The target is bis(5'-nucleosyl)-tetraphosphatase [asymmetrical] from unclassified Candidatus Saccharibacteria: MEAVFDYSYGVIPLWQETEHPQILLVQHNAGHWSFPKGHPEAGETPVQTAKRELEEETGVVNVTLQETPSFKQQYTFSRNGALHHKTVTYFPAWLRDRGVSVDPEEICQHRWARPQQARELLRFQGQSNPALEAFLSWWYGASAGNTT

The starting design is a 66-residue minibinder: LKKLIVDKADVEARFGKSDLKEDPAPPEDGYTPVYSVPYETPDGEPVKLIFAPNEDGKLELLFIEN

The predicted pose of the binder on its target:
């Protein structure tokens, strides 16, 4: 039996007033925190999917999305007796304002998180979120000049 | 390989001292965690044995991944 390959797209929504990013995270009604993301609809590009899911979950539309670099999270799970390999690709997205209106059918709350808070909220079963860590490494590597 | 049903202790006995590792996944509807152990085929090819829990909470071989 072949594994199922499962793809989703989302954004890392950003607000910057200092050298440190603030990152918009959403808490799903199931209780876990994530970046806004979801599955593509027919005919959508990854970028179109990411922007639509951001709007659906948070009401945010006024963004500048950066396609490169992108940051990935991969994980596996069982569903209906089949192995799923899921890849989520996240694009940095720069918000023009901080106004957020979550969709209560899916999202129970949101938070603008600083890096350490984002690590805590996105940790699952003791594991750090690899897309967040890659993003932060890129952010501080590019921003600090002499990033080590 | 559907019928290979093991406890974690049996994994250590059958596959050496390799630890069975839970692959973390966000808690979404219908998502069940899987568990993996590295294994080397008789031909020397490294593979990953991937287990999912059955209704009794024991691990059932779900997939062999190269």
């Amino acid at each position: 039996m072949e594994a199922v390959f499962d793809y989703s797209y989302g954004v890392i929504p950003l607000w910057q007033e200092t050298e440190h990013p603030q990152i918009l995270l959403v808490q799903h009604n199931a209780g876990h925190w994530s970046f806004p993301k979801g599955h593509p609809e027919a005919g959508e590009t990854p970028v179109q999917t990411a922007k639509r899911e951001l709007e659906e979950e948070t009401g945010v539309v006024n963004v500048t999305l950066q396609e490169t670099p992108s940051f990935k999270q991969q994980y596996t799970f069982s569903r209906n007796g089949a192995l799923h390999h899921k890849t989520v690709t996240y694009f940095p997205a720069w918000l023009r304002d901080r106004g957020v209106s979550v969709d209560p059918e899916e999202i129970c709350q949101h938070r603008w998180a600083r890096p350490q808070q984002a690590r805590e909220l996105l940790r699952f079963q003791g594991q750090s979120n690899p897309a967040l860590e890659a993003f932060l490494s890129w952010w501080y590597g590019a921003s600090a000049g002499n990033t080590t | 390989l559907k019928k290979l049903i093991v406890d974690k202790a049996d994994v250590e006995a059958r596959f050496g001292k390799s630890d069975l590792k839970e692959d973390p996944a966000p808690p979404e509807d219908g998502y069940t965690p899987v568990y993996s152990v590295p294994y080397e085929t008789p031909d020397g090819e490294p593979v990953k044995l991937i287990f999912a829990p059955n209704e009794d909470g024991k691990l059932e071989l779900l997939f062999i991944e190269n």

The site centres on the target's strand residues Y75 to R79 and L83 to K86, flanked by loop residues including M1, K37, F124 and Q125. The binder lays a loop, residues 22 to 32, across Y75 and F77, while its own strands gather around the target's L83.

All structures and binding outcomes here are predictions from modelled interfaces, not measurements. Each variant is built on, and compared with, the best design so far, called the reference.

## Variant 1: T32H, F63N

The T32H and F63N variant is predicted to bind better and becomes the reference. Binder position 32 keeps its backbone pairing with target S78 and adds a hydrogen bond to it. Binder N63 still touches target L83 but gives up the phenylalanine's contacts with M1, E2 and A3. Less bulk beside the target's N-terminus may help, though either change could be responsible.

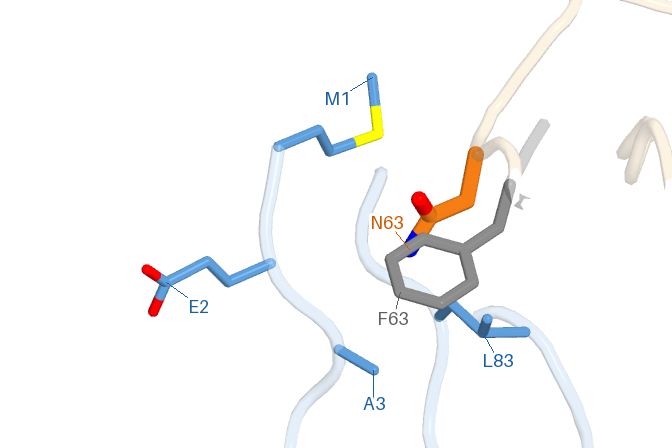
F63N beside target M1, E2, A3 and L83, with the old side chain gray, the new one orange and target residues blue. In every panel, a dashed line is a polar contact in that particular model; a bond that most other predictions lack is treated as absent in the text.

## Variant 2: P27M, V34A

Once P27M and V34A are made, the binder is expected to grip far more loosely, so the reference stands. Binder P27 rests on target H32, and V34 lies against target T76, F77, S78 and L83. The variant has no reliable placement; a floppier loop or the gap left by alanine could be why.

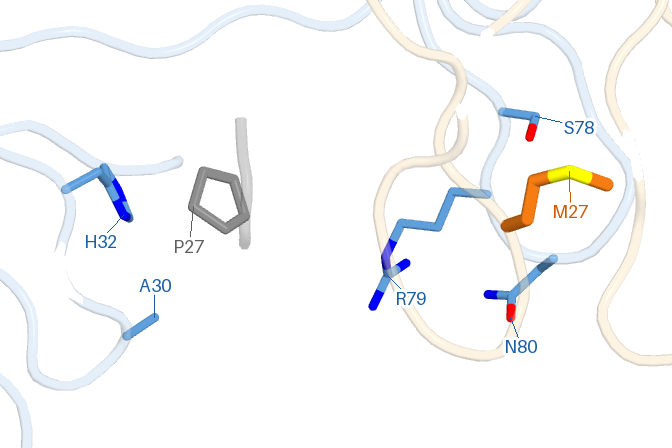
P27M overlaid on the earlier pose, near target A30, H32 and R79.

## Variant 3: P24I, Y31I, E65M

Against the reference, P24I, Y31I and E65M sharply lower predicted affinity and are discarded. In the reference, P24 touches target F124 and Q125, Y31 lies on F77 and R79 and hydrogen-bonds to K86, and E65 hydrogen-bonds to H85. The nonpolar replacements cannot reproduce those bonds, but without a dependable pose the cause stays open.

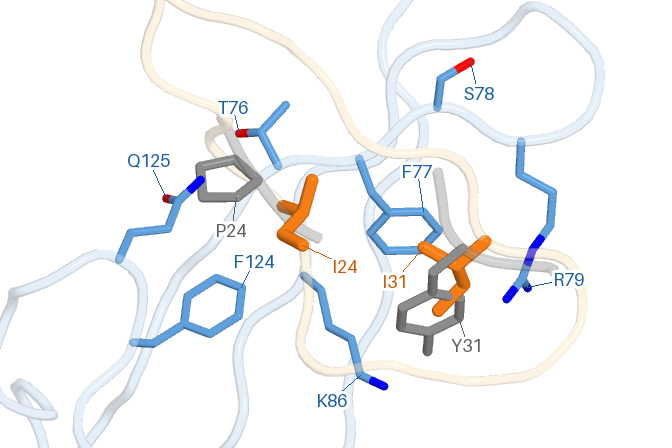
Y31I and P24I near target F77, R79, K86, F124 and Q125.

## Variant 4: E22N, P24S, L62P

If you make E22N, P24S and L62P, predicted binding drops steeply, so none is kept. No clear binding pose emerges. Binder E22 only grazes target Q125 in the reference, whereas L62 meets target M1, G81, A82 and L83. Proline lacks a backbone NH and may distort that strand, while serine at 24 may loosen the loop.

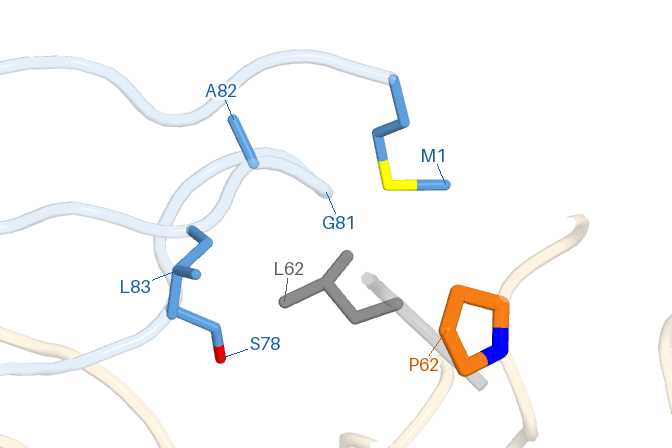
L62P overlaid on the earlier pose, near target M1, G81, A82 and L83.

## Variant 5: K2N, E22A, P24L

The K2N, E22A and P24L variant is dropped: it is predicted to bind far worse and finds no settled position. Binder K2 and E22 make little contact in the reference, so suspicion falls on losing P24 against target F124 and Q125. Leucine is hydrophobic too, but cannot constrain the backbone as proline does.

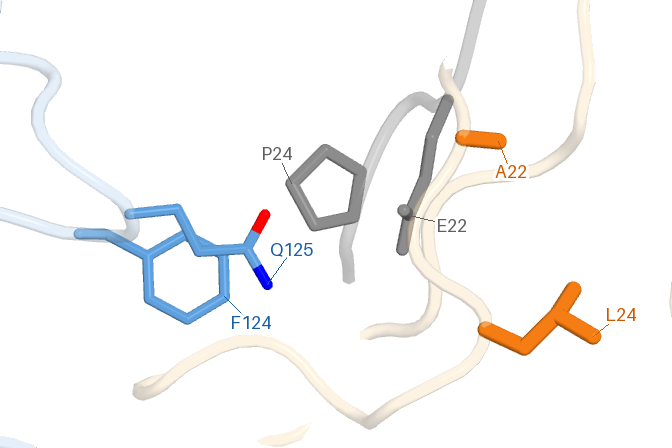
P24L and E22A overlaid on the earlier pose, near target F124 and Q125.

## Variant 6: D23E

Once D23E is made, the binder is expected to grip far more tightly, and this becomes the reference. Aspartate brushes target T76; glutamate, with the same charge and an extra methylene, also brushes Q125. Such light contact hardly explains the gain. The loop may sit better overall, since binder E22 now hydrogen-bonds to target Q125, P24 meets Q127 and A25 meets Y75.

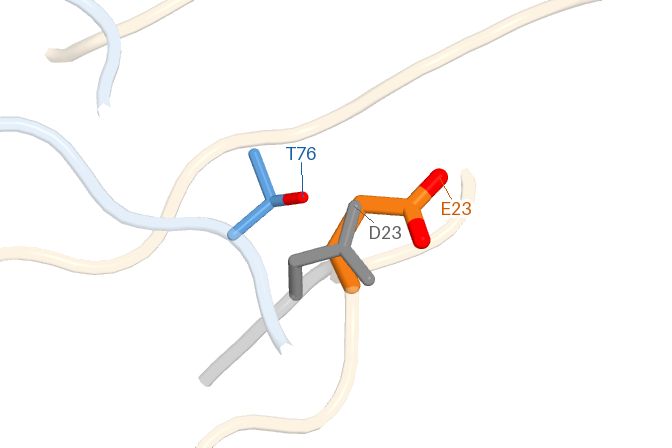
D23E beside target T76.

## Variant 7: P26D

Relative to the reference, P26D greatly lowers predicted affinity and is rejected. Binder P26 nestles against the target's aromatic Y75 and F124, and with aspartate the complex cannot be placed reliably. This patch probably favors a rigid, nonpolar ring over a charge that must shed water to fit.

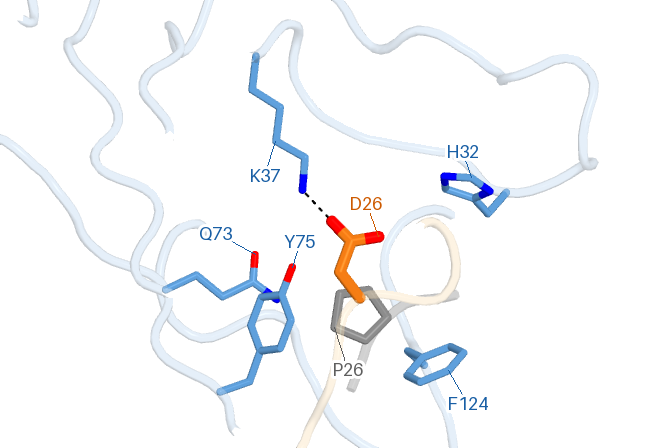
P26D near target H32, K37, Y75 and F124.

## Variant 8: A25T, H32D

If you make A25T and H32D, modelled binding falls sharply, and the reference stays. Binder T25 trades alanine's packing on target Y75 for a hydrogen bond to the T76 backbone. Binder D32 keeps the backbone pairing with target S78, but Y31 slips off target R79. Lost packing may outweigh the new bond, although the added charge could also matter.

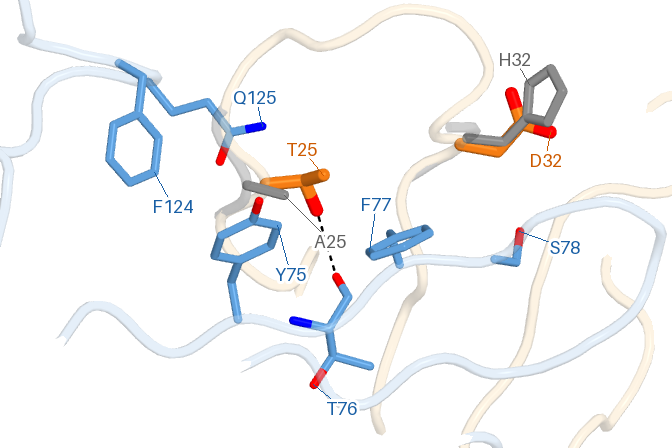
A25T and H32D near target Y75, T76, S78 and Q125.

## Variant 9: P26G, E28Y, P33V

The P26G, E28Y and P33V variant is set aside, with far worse predicted binding and no trustworthy pose. Glycine removes the ring that lies on target Y75 and F124. Tyrosine cannot replace binder E28's salt bridges to target K37 and K86. Binder P33 only skims target S78, but may help shape the loop.

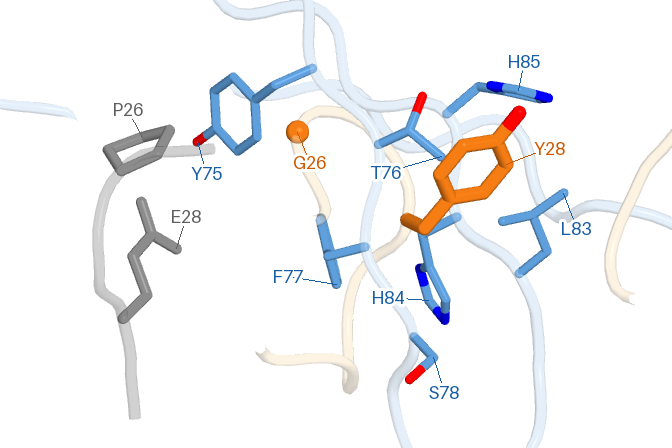
E28Y and P26G overlaid on the earlier pose, with target Y75 to S78 and L83 to H85.

## Variant 10: E23Q, E28P

With E23Q and E28P made, the predicted grip is far looser, and neither is kept. Both remove a negative charge, and the resulting pose is uncertain. Binder E28 seems the greater loss, since it pairs with target K37 and K86 and hydrogen-bonds to Y75. Still, D23E shows that a lightly touching position can matter.

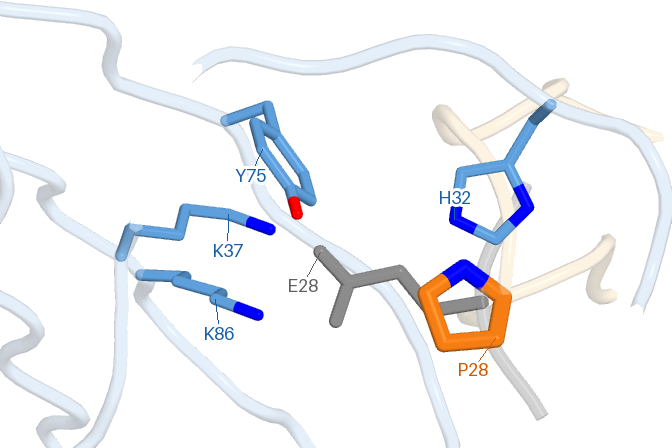
E28P near target H32, K37, Y75 and K86.

## Variant 11: D29Q, I50M

Compared with the reference, D29Q and I50M lower computed affinity greatly and are discarded. Binder D29 has no lasting target contact, I50 touches target L83, and the variant yields no convincing complex. These contacts do not explain so large a loss.

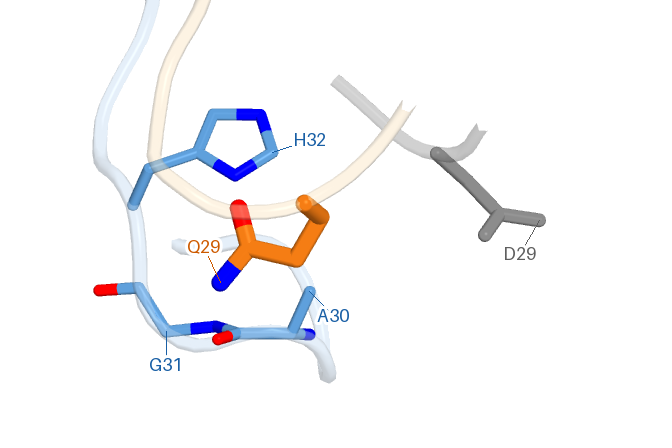
D29Q overlaid on the earlier pose, near target A30, G31 and H32.

## Variant 12: G16K, D19E, Y31E

If you make G16K, D19E and Y31E, predicted binding goes up, giving a new reference. Binder positions 16 and 19 have no persistent target contact before or after. E31 keeps tyrosine's contact with target F77, leaves R79, hydrogen-bonds to Y75 and forms a salt bridge with K86. It takes over those bonds from binder E28, which retains target K37. Binder L61 and I64 also reach target M1. An acid beside K86 plausibly helps, though Y31E is not tested alone.

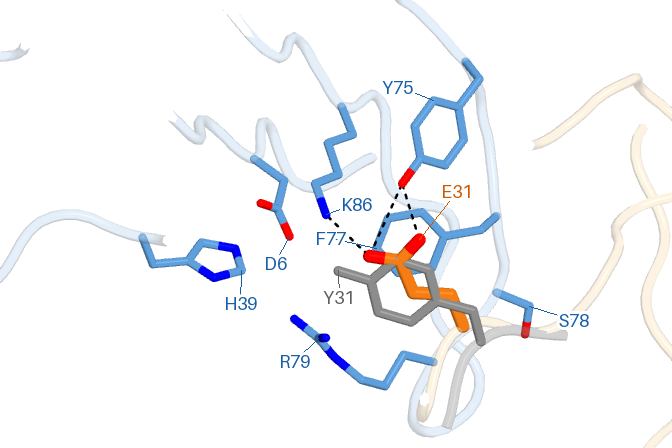
Y31E near target Y75, F77, R79 and K86.

## Variant 13: L61N, N63F

The L61N and N63F variant is predicted to bind far worse and is dropped. Binder N61 still touches target M1, and F63 extends beyond L83 to M1 and A3. Elsewhere, binder E31 loses its hold on target Y75 and F77, suggesting that contact at the edge comes at the centre's expense.

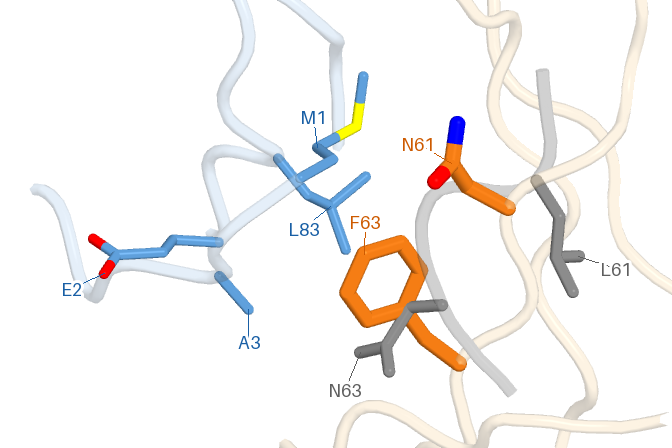
N63F and L61N near target M1, E2, A3 and L83.

## Variant 14: N63M

Once N63M is made, the binder is expected to grip more loosely, so asparagine stays. Methionine keeps target L83 and adds M1, E2 and A3, much like the original phenylalanine, while binder L61 and I64 lose M1. A large hydrophobic side chain here may displace its neighbours from useful contacts.

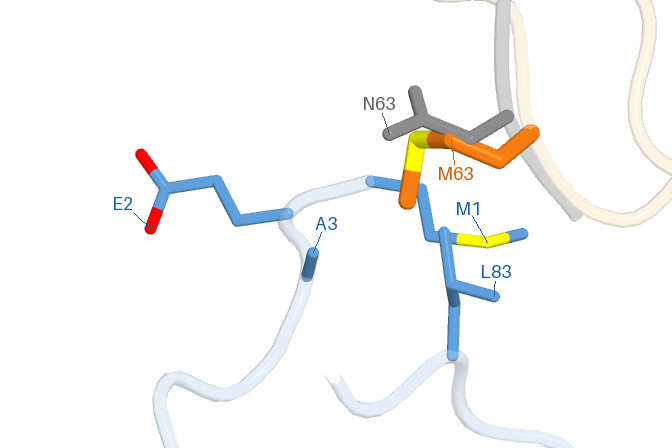
N63M near target M1, E2, A3 and L83.

## Variant 15: P24I, E28A

With the reference as baseline, P24I and E28A strongly reduce predicted affinity and are rejected. In the reference, binder P24 rests on target Q127 and E28 pairs with K37. The variant lacks a credible pose, perhaps because it sacrifices both loop rigidity and a salt bridge.

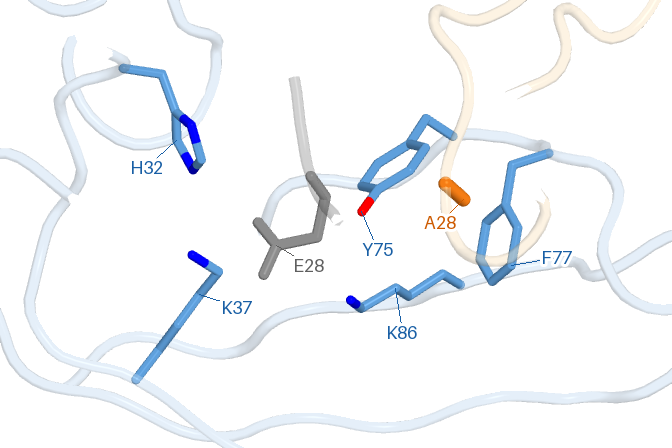
E28A overlaid on the earlier pose, near target K37, Y75 and K86.

## Variant 16: E22D, A25H, E31D

If you make E22D, A25H and E31D, computed binding falls a long way, and the reference holds. Binder D22 loses the hydrogen bond to target Q125. H25 keeps target Y75 and adds F77, but loses its backbone bond to Q125. Binder D31 pairs with target R79 in place of K86 and leaves Y75. The shorter acids may lack reach, or histidine may shift the loop.

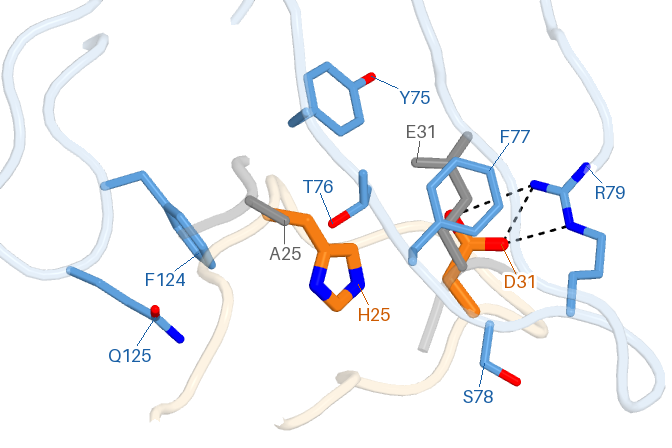
E31D and A25H near target Y75, F77, R79 and Q125.

## What this target wants

The best design is variant 12, which carries G16K, D19E, D23E, Y31E, T32H and F63N and is predicted to bind far better than the start: LKKLIVDKADVEARFKKSELKEEPAPPEDGEHPVYSVPYETPDGEPVKLIFAPNEDGKLELLNIEN

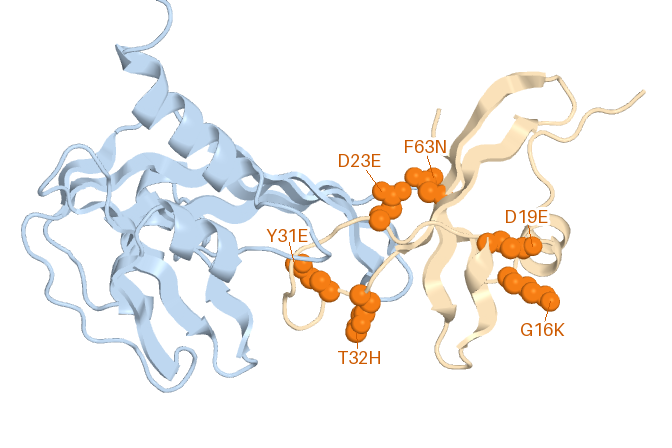
The final complex, with the target pale blue, the binder pale orange and side chains that differ from the start as orange spheres.

The predictions favor a binder loop with compact, nonpolar side chains: P24, A25, P26 and P27 against target Q127, Y75, F124 and H32. They favor glutamates around it, with binder E22 and E23 near target Q125, E28 at K37, and E31 at Y75 and K86. Binder position 32 pairs through its backbone with target S78, hydrophobic V34, I50 and L62 surround target L83, and binder E65 hydrogen-bonds to target H85. At binder position 63, small, polar asparagine fares best.

The predictions argue against replacing the loop prolines, shortening or neutralizing the interface glutamates, and adding hydrophobic bulk at 63. The evidence is clearest for E23, P26 and N63, each isolated by a single change; the other preferences are inferred from contacts and combined changes.